# Designing a binder for a bacterial hotdog fold thioesterase

The target is a hotdog fold thioesterase from Bacteria.

Target sequence: MTPQEFFKKDCFADKAGVELIEIKEGYSKARLVITETHLNAGNRTQGGALFTLADLALAAAANSHGTLAFSLSSNITFLRSSGPGDILYAEARERYIGRTTGHYQIDITNQNGELVATFESSIFRKGDALPFTL

Starting binder design: QERMTREELEAAMTPEERRVKERFLAEGLIDDEDVDDMLNLANLVASSVDKRVAVFLQVLDRIGDGDDPEARRVYLERLR

Backbone model:
């Protein structure tokens, strides 16, 4: 199966509208178009929507090496508001890769290239092979 | 010291924490390359010896997948 088909199995991210648009070894890019369905009761974009976008990008980059990776810790910092009609992009890059652990930086930018949030995550790997290749 | 070495890790660990690490090695749950990997991560993401030990123990606890009470206990003690 393709990587895109595999990551669509994350039904939570898929229902949120998160799309994986690029994956290569140690890198990914995901996209989310903000709509009214992403707003909290105060009419602000849910922080959880941003977390979900970044987490899919993290998962794609971390799993790009063919061994199943799991999150250890993740941290998000919110820097700029967003709203309906905004297009958000999460780009994941490796800061460290080892056989058993890794660390990733994910930047979320909007359609104007402005930084909306930063996300960093540590992962560990167990030896399960993934059902896709790049 | 800017980076924690294996010797510094051992010195900063409690006897219980060292025993968990040595058991994971003896049981083949981790090997020496994994130890170096975990140290590299700890040194990258944490700025003090205590926090670096905590990251190391966190990895052990997650490898145990919550099924190792000793690994869980020593990690949670570092969080307090």
């Amino acid at each position: 199966m393709t990587p895109q088909e595999f990551f669509k199995k994350d039904c939570f991210a898929d229902k949120a509208g998160v799309e994986l648009i690029e994956i290569k070894e140690g890198y990914s890019k995901a996209r989310l178009v903000i709509t009214e369905t992403h707003l909290n009761a105060g009419n602000r974009t849910q922080g959880g929507a941003l977390f979900t976008l970044a987490d899919l990008a993290l998962a794609a980059a971390a799993n790009s090496h063919g061994t199943l990776a799991f999150s250890l810790s993740s941290n998000i910092t919110f820097l700029r508001s967003s709203g309906p009609g905004d297009i958000l992009y999460a780009e994941a890059r490796e800061r460290y890769i080892g056989r058993t652990t890794g660390h990733y930086q994910i930047d979320i930018t909007n359609q104007n290239g402005e930084l909306v949030a930063t996300f960093e995550s540590s992962i560990f790997r167990k030896g399960d092979a993934l059902p896709f290749t790049l | 010291q800017e980076r924690m070495t294996r010797e510094e890790l051992e010195a900063a660990m409690t006897p219980e924490e060292r025993r968990v690490k040595e058991r994971f090695l003896a049981e083949g749950l981790i090997d020496d390359e994994d130890v170096d990997d975990m140290l590299n991560l700890a040194n990258l993401v944490a700025s003090s010896v205590d926090k670096r030990v905590a990251v190391f123990l966190q990895v052990l606890d997650r490898i145990g997948d919550g099924d190792d009470p000793e690994a869980r206990r020593v990690y949670l003690e570092r969080l307090r």

Everything below, structures and binding effects alike, is a computed prediction; none of these binders has been made or tested.

## Trial 1: glutamate 7 to alanine, glutamate 33 to tyrosine, valine 49 to proline, aspartate 61 to tyrosine

Q: Do these four changes to the starting design, the first incumbent, make the binder bind the target better?

A: Yes, predicted binding goes up, and all four carry forward. Only binder position 33, on helix 3, meets the target: Glu33 forms a salt bridge with the target's Arg99, while Tyr33 makes only slight contact with it. Binder residues Asp31 and Asp34 also pair with Arg99, so a third acid may be dispensable. Positions 7, 49 and 61 have no steady target contact, and nothing here separates the four contributions.

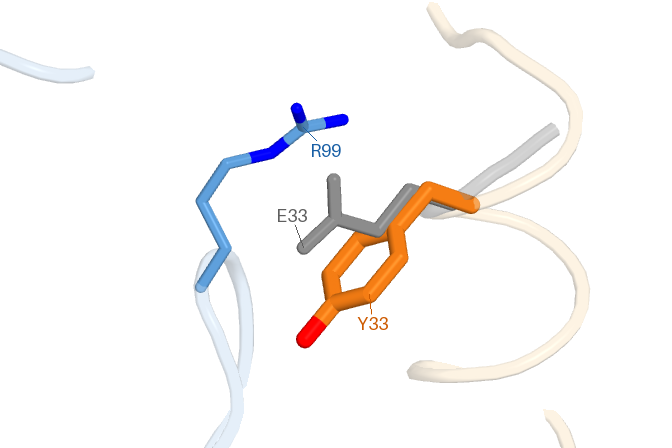
Glutamate 33 to tyrosine beside the target's Arg99, with the old side chain in gray, the new one in orange and the target in blue. Throughout, dashed lines are the polar contacts of just the one model drawn; the text goes by what most predictions agree on, which may be fewer bonds.

## Trial 2: tyrosine 33 to methionine

Q: For binding to the target, is the tyrosine 33 to methionine variant an upgrade or a downgrade?

A: A downgrade, by prediction, so Tyr33 stays. Met33 actually rests more firmly against the target's Arg99 than Tyr33 does. The losses are nearby: the binder's Asp37 gives up its contact with the target's Thr100 and its hydrogen bonds to Thr101. Losing those polar contacts probably costs more than the greasy methionine gains.

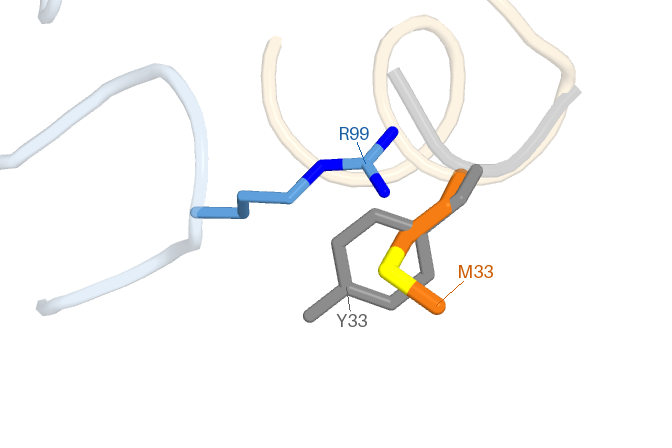
Tyrosine 33 to methionine, with the target's Arg99.

## Trial 3: methionine 13 to leucine, tyrosine 33 to glutamate, asparagine 40 to serine, glutamine 58 to arginine

Q: Is this set of four changes deleterious to binding of the target?

A: Yes, deleterious, according to the model; the incumbent is kept. Glu33 regains a salt bridge with the target's Arg99. Elsewhere polar contacts vanish: Ser40 still touches the target's Tyr96 but lacks Asn40's hydrogen bond, and Arg58, on helix 4, touches Leu72 without Gln58's hydrogen bonds to Leu72 and Ser73. Those losses may outweigh the new bridge, though the changes can't be judged singly. Position 13 has no steady target contact.

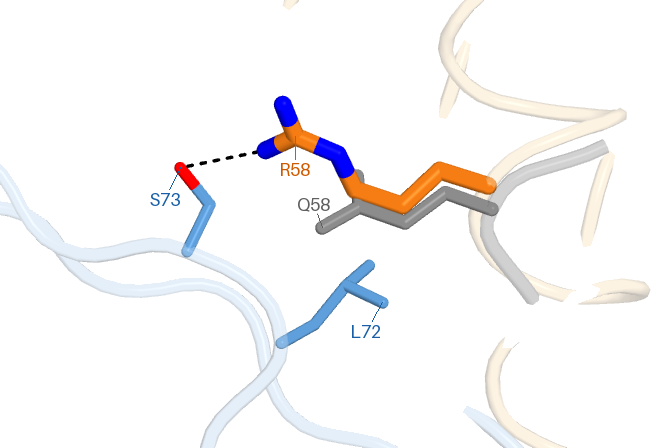
Glutamine 58 to arginine, with the target's Leu72 and Ser73.

## Trial 4: valine 45 to tyrosine

Q: Should I expect valine 45 to tyrosine to leave binding to the target intact, or change it?

A: Change it, much for the worse, the prediction says, so the incumbent keeps Val45. This helix 3 valine sits against the target's His103. Tyr45 keeps that contact and adds one with Ser73, so the contacts alone don't explain the large drop. A likely reason is size: tyrosine is far bulkier than valine, and the site may have no room for it.

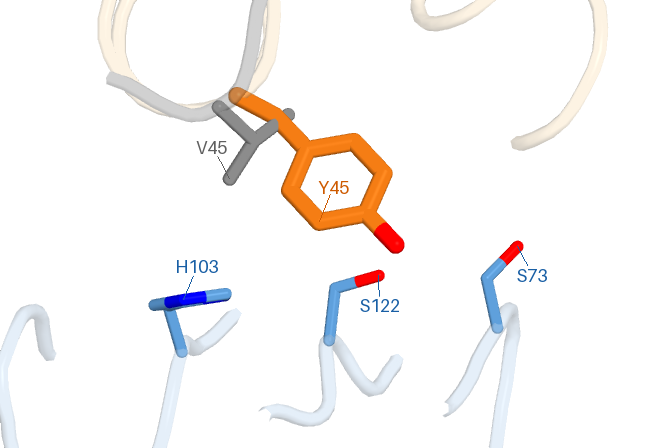
Valine 45 to tyrosine, with the target's Ser73, His103 and Ser122.

## Trial 5: aspartate 37 to glutamine, leucine 41 to valine, valine 59 to threonine, arginine 62 to lysine

Q: If these four changes went into the binder, would the complex with the target be more or less stable?

A: Much less stable, as modelled, and none is adopted. In the incumbent, Asp37 hydrogen-bonds with the target's Tyr96, Arg99, Thr100 and Thr101. Leu41 lies against Tyr96, Thr101, His103 and Ser122, Val59 against Leu72 and Thr101, and Arg62 against Leu72 and Phe124. The variant has no trustworthy placement on the target, so its own contacts can't be read. Glutamine is longer than aspartate and uncharged, which may not suit so crowded a set of polar contacts, but the blame can't be assigned among the four.

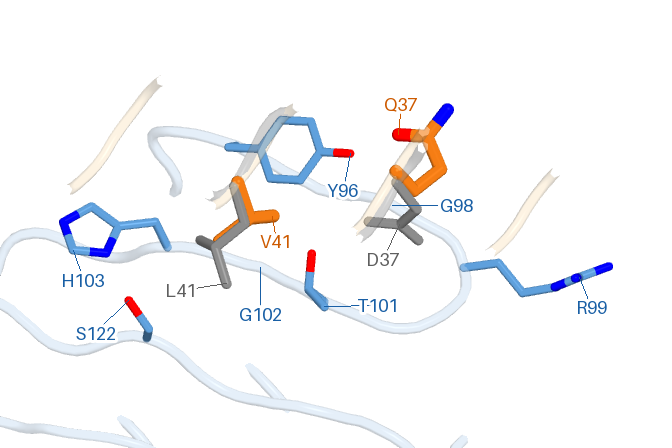
Aspartate 37 to glutamine and leucine 41 to valine, laid onto the earlier design's pose, with the target's Tyr96, Gly98, Arg99, Thr101, Gly102, His103 and Ser122.

## Trial 6: isoleucine 63 to methionine

Q: Classify the effect of isoleucine 63 to methionine on binding to the target as increased, decreased, or unchanged.

A: Essentially unchanged, by prediction, and the incumbent keeps Ile63. At this helix 4 position, isoleucine touches the target's Phe124. Met63 does too, and adds contact with Thr100 and a hydrogen bond from its backbone to Lys126. Both side chains are greasy and similar in size, which probably explains why the swap matters so little.

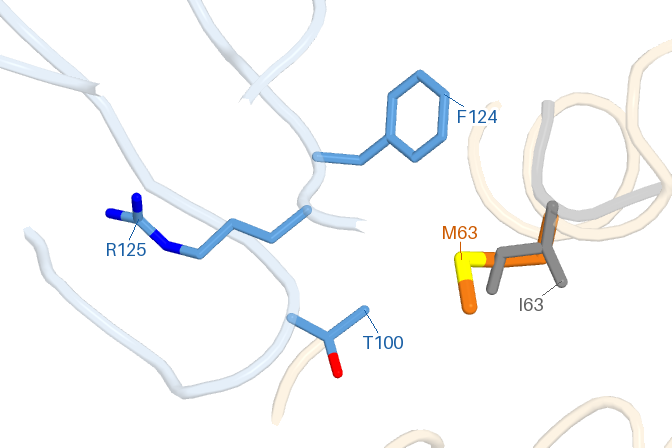
Isoleucine 63 to methionine, with the target's Thr100, Phe124 and Arg125.

## Trial 7: aspartate 31 to lysine, tyrosine 33 to histidine, arginine 62 to asparagine, isoleucine 63 to leucine

Q: Do these four changes make the binder bind the target better?

A: No, it is expected to bind far worse, and the incumbent stands. Asp31's salt bridge with the target's Arg99 disappears, and Lys31 hardly meets that residue. His33 gains a hydrogen bond to Arg99, and Leu63 adds contact with Thr100. Asn62 still touches Leu72 and Phe124 but loses Arg62's hydrogen bond to Ser71. Putting a positive lysine near a positive arginine is a plausible source of trouble, though the trial doesn't isolate it.

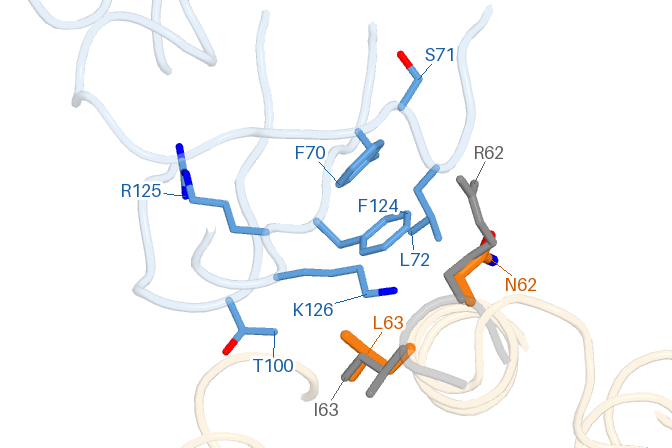
Arginine 62 to asparagine and isoleucine 63 to leucine, with the target's Phe70, Ser71, Leu72, Thr100, Phe124, Arg125 and Lys126.

## Trial 8: leucine 44 to tryptophan

Q: For binding to the target, is the leucine 44 to tryptophan variant an upgrade or a downgrade?

A: A downgrade, the model predicts, so Leu44 remains. On helix 3, Leu44 nestles against the target's Tyr96 and His103. Trp44 keeps Tyr96, reaches Arg95 and lets go of His103, while the binder's Asn40 loses its hydrogen bond to Tyr96. Tryptophan is probably too large here, disturbing its neighbor as well as its own contacts.

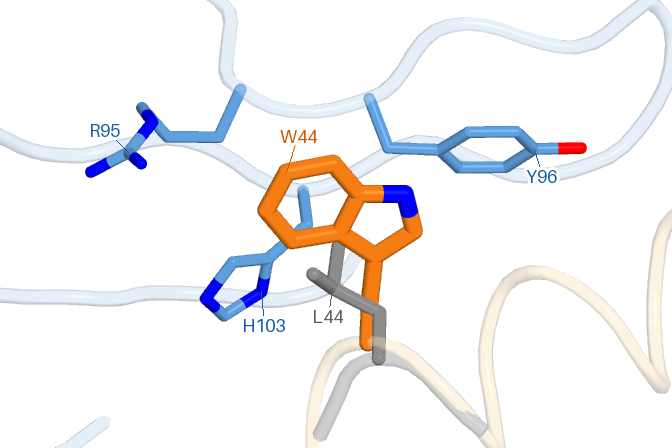
Leucine 44 to tryptophan, with the target's Arg95, Tyr96 and His103.

## Trial 9: tyrosine 33 to methionine, aspartate 37 to glutamine, leucine 44 to serine, arginine 62 to tryptophan

Q: Is this combination deleterious to binding of the target?

A: Yes, strongly deleterious in the prediction, and it is set aside. The modelled variant doesn't settle reliably on the target, so only the old contacts can be described. Asp37 supplies hydrogen bonds, Leu44 greasy contact with the target's Tyr96 and His103, and Arg62 contact with Leu72 and Phe124. Small, polar serine is a poor stand-in for leucine against those rings, which may contribute; the shares remain unknown.

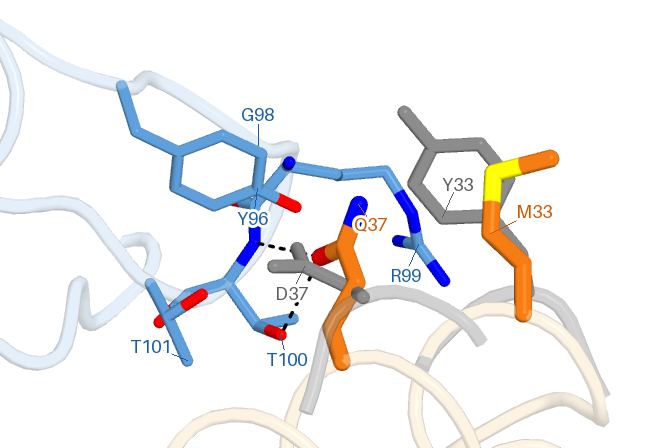
Aspartate 37 to glutamine and tyrosine 33 to methionine, with the target's Tyr96, Gly98, Arg99, Thr100 and Thr101.

## Trial 10: aspartate 65 to proline

Q: Should I expect aspartate 65 to proline to leave binding to the target intact, or change it?

A: Change it, for the better, by prediction; Pro65 joins the incumbent. Asp65 sits in the loop after helix 4, only grazing the target's Lys126, and Pro65 has no steady contact at all. Next door, Arg62 trades its side chain's hydrogen bond to Ser71 for one from its backbone to Lys126. That swap doesn't clearly explain the gain. Proline is stiffer than aspartate, so a steadier loop is one possibility.

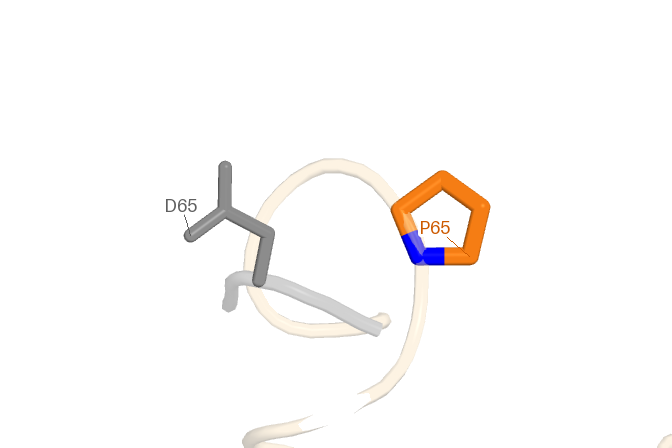
Aspartate 65 to proline, with the old binder laid onto the new pose and no target residue close enough to be drawn.

## Trial 11: tyrosine 33 to glutamate, valine 45 to isoleucine, glutamine 58 to arginine, arginine 62 to histidine

Q: If these four changes went into the binder, would the complex with the target be more or less stable?

A: Far less stable, as computed, and the incumbent is untouched. It has Tyr33 against the target's Arg99, Val45 against His103, Gln58 hydrogen-bonded to Leu72, and Arg62 against Leu72 and Phe124. The variant's placement is too uncertain to show what replaces these. Arginine and histidine differ greatly in size and reach from the residues they replace, which may matter, but no single change can be blamed.

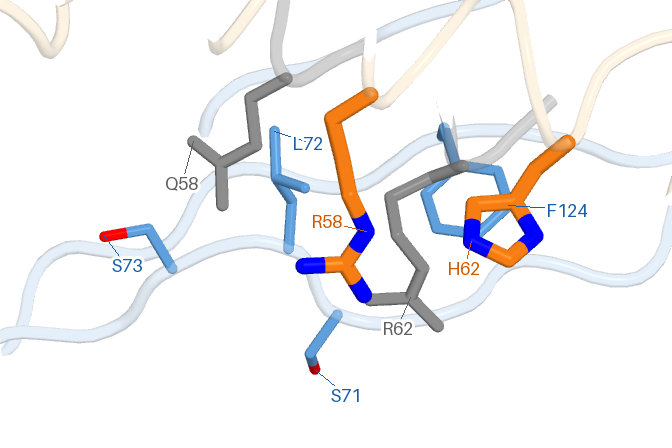
Arginine 62 to histidine and glutamine 58 to arginine, with the target's Ser71, Leu72, Ser73 and Phe124.

## Trial 12: aspartate 37 to glutamate

Q: Classify the effect of aspartate 37 to glutamate on binding to the target as increased, decreased, or unchanged.

A: Decreased, and by a large margin, in the prediction; Asp37 stays. Its side chain hydrogen-bonds to the target's Tyr96 and to the backbone of Arg99, Thr100 and Thr101, while its own backbone bonds to Tyr96. With Glu37, the model finds no dependable placement. The charge is the same and the side chain just one carbon longer, so length is the likely problem.

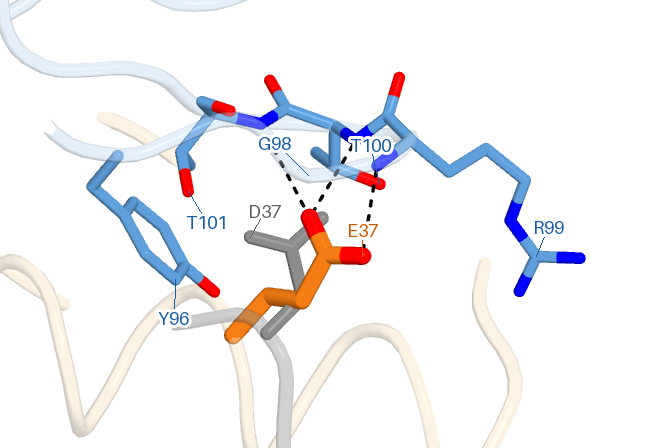
Aspartate 37 to glutamate, with the target's Tyr96, Gly98, Arg99, Thr100 and Thr101.

## Trial 13: tyrosine 33 to leucine, aspartate 34 to glutamate, aspartate 37 to glutamate, leucine 41 to arginine

Q: Do these four changes make the binder bind the target better?

A: No, it is predicted to bind far worse, and none is kept. The variant again lacks a reliable pose. Glutamate 37 alone already brings a large drop, so it could account for this one. Arg41 would also put a charge where Leu41 makes greasy contact with the target's Thr101, His103 and Ser122, but its separate effect is unknown, as are those of Leu33 and Glu34.

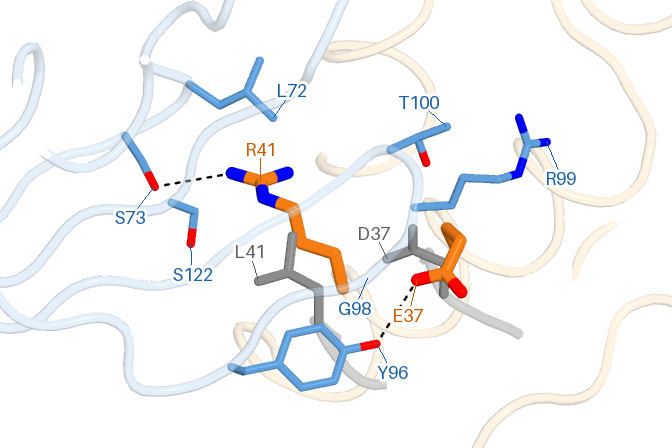
Aspartate 37 to glutamate and leucine 41 to arginine, with the target's Leu72, Ser73, Tyr96, Gly98, Arg99, Thr100 and Ser122.

## Trial 14: asparagine 40 to aspartate

Q: For binding to the target, is the asparagine 40 to aspartate variant an upgrade or a downgrade?

A: A downgrade, by prediction, so Asn40 is retained. From helix 3, Asn40 touches the target's Tyr96 and hydrogen-bonds to it. Asp40 keeps the touch but not the bond, even as the binder's Leu41 gains contact with Tyr96. The two side chains are nearly the same size, so the added negative charge is the likelier culprit.

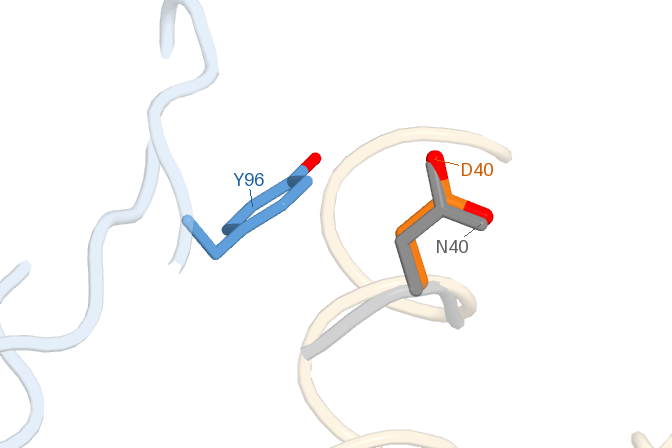
Asparagine 40 to aspartate, with the target's Tyr96.

## Trial 15: aspartate 34 to glutamate, aspartate 37 to glutamate, arginine 62 to aspartate, aspartate 67 to glutamate

Q: Is this group of changes deleterious to binding of the target?

A: Yes, severely so in the model, and the incumbent holds. Asp34 normally pairs with the target's Arg99 and hydrogen-bonds to Thr100, while Asp67 only brushes Lys126. The variant's pose is unreliable. Lengthening Asp37 is again enough to explain a large loss, leaving the other three changes unresolved.

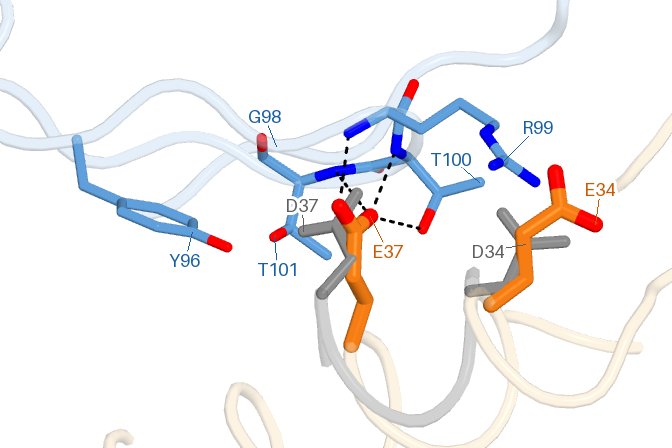
Aspartate 37 to glutamate and aspartate 34 to glutamate, with the target's Tyr96, Gly98, Arg99, Thr100 and Thr101.

## Trial 16: tyrosine 33 to phenylalanine, aspartate 37 to tyrosine, leucine 44 to phenylalanine, glutamine 58 to asparagine

Q: Should I expect these four changes to leave binding to the target intact, or change it?

A: Change it, greatly for the worse, the prediction says, and all four are dropped. No trustworthy pose emerges. Tyr37 replaces a small acid with a large ring, which probably can't reproduce Asp37's hydrogen bonds to the target. The other three changes can't be weighed separately.

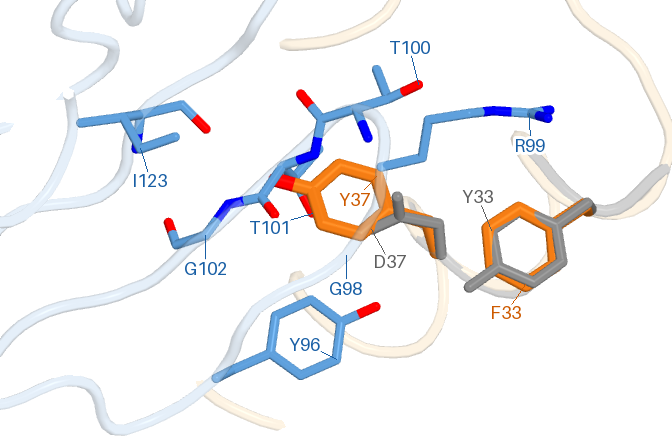
Aspartate 37 to tyrosine and tyrosine 33 to phenylalanine, laid onto the earlier design's pose, with the target's Tyr96, Gly98, Arg99, Thr100, Thr101, Gly102 and Ile123.

## Trial 17: arginine 62 to glutamate

Q: If arginine 62 to glutamate went into the binder, would the complex with the target be more or less stable?

A: Much less stable, by prediction, so Arg62 stays. Yet the contacts look the same: Glu62 still touches the target's Leu72 and Phe124, and its backbone still bonds to Lys126. The binder's Leu41 even gains contact with Tyr96. The contacts therefore don't explain the drop; the reversal of charge may matter in a way they don't capture.

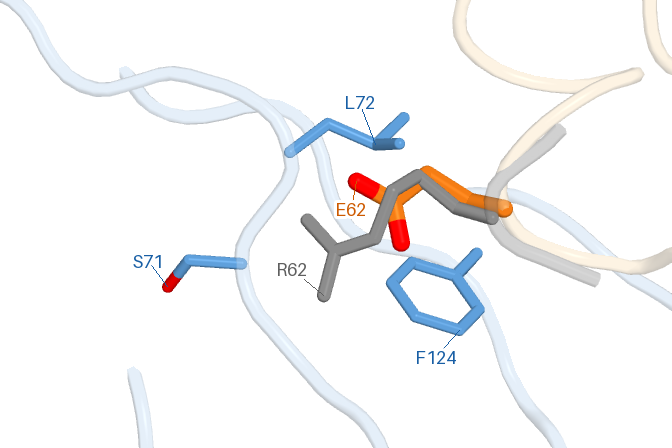
Arginine 62 to glutamate, with the target's Ser71, Leu72 and Phe124.

## Trial 18: leucine 44 to alanine

Q: Classify the effect of leucine 44 to alanine on binding to the target as increased, decreased, or unchanged.

A: Decreased, and heavily, as modelled; Leu44 is kept. Ala44 has no steady contact with the target, where Leu44 meets Tyr96 and His103. The binder's Asp37 also loses its contact with Thr100, and Asn40 its hydrogen bond to Tyr96. Alanine is probably too small to fill the space.

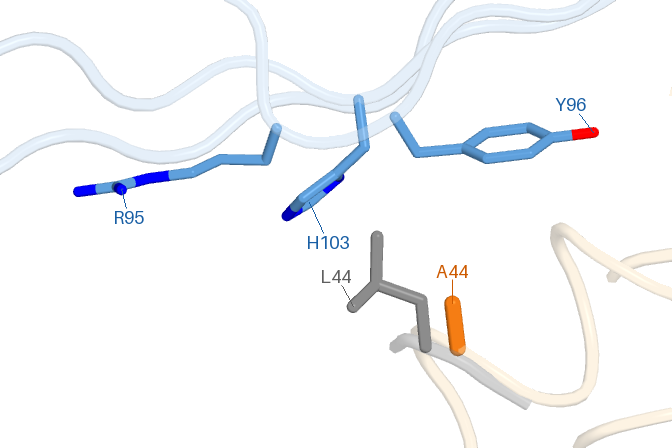
Leucine 44 to alanine, with the target's Arg95, Tyr96 and His103.

## Trial 19: lysine 21 to isoleucine, valine 59 to threonine, arginine 62 to alanine, isoleucine 63 to valine

Q: Do these four changes make the binder bind the target better?

A: No, the model expects worse binding, and the incumbent remains. Each helix 4 change trims contact with the target: Thr59 loses Thr101, Ala62 loses Leu72 and the backbone bond to Lys126, and Val63 loses Thr100. The binder's Gly64 picks up a backbone bond to Lys126. Smaller side chains at 62 and 63 probably cover less of the target, but the shares can't be split. Position 21 has no steady target contact.

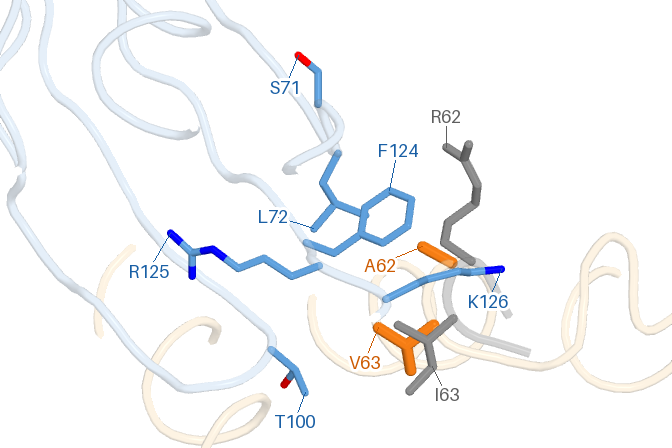
Arginine 62 to alanine and isoleucine 63 to valine, with the target's Ser71, Leu72, Thr100, Phe124, Arg125 and Lys126.

## The best design

The design predicted to bind best is the incumbent from trial 10. It differs from the start by alanine 7, tyrosine 33, proline 49, tyrosine 61 and proline 65.

Final binder design: QERMTRAELEAAMTPEERRVKERFLAEGLIDDYDVDDMLNLANLVASSPDKRVAVFLQVLYRIGPGDDPEARRVYLERLR

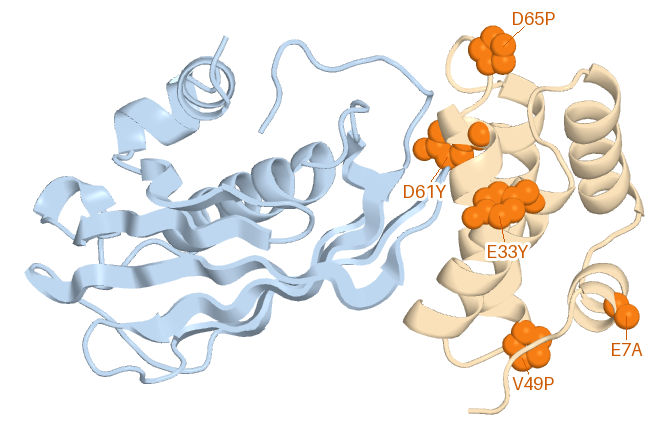
The whole final complex, with the target in pale blue, the binder in pale orange and the side chains that differ from the start as orange spheres.

## What this target wants from a binder

The predictions favor a binder whose helix 3 brings a short acid to the target's stretch from Tyr96 to Thr101. Asp37 does this, and even glutamate, one carbon longer, is predicted to be a large loss. Asparagine suits position 40, beside the target's Tyr96; aspartate there is predicted to be worse.

Around the target's Tyr96 and His103, they favor mid-sized greasy side chains. Leucine fits position 44 better than tryptophan or, especially, alanine. Valine fits 45 far better than tyrosine. Leu41 and Val59 also make greasy contacts, but were changed only in groups.

Near the target's Arg99, acids at 31 and 34 make sensible partners, though neither was tested alone. At 33, tyrosine is favored over methionine; glutamate's standing is less certain, since it was only ever swapped in company.

On helix 4, keep arginine at 62, where glutamate is predicted to be much worse for reasons the contacts don't show. Position 63 accepts isoleucine or methionine about equally. Gln58 offers hydrogen bonds to Leu72, but its replacements came only in groups. Proline at 65 is favored without touching the target, a reminder that useful changes can lie outside the contacts.

What to avoid, then, is lengthening Asp37, overfilling or emptying the greasy positions, and reversing the charge at 62.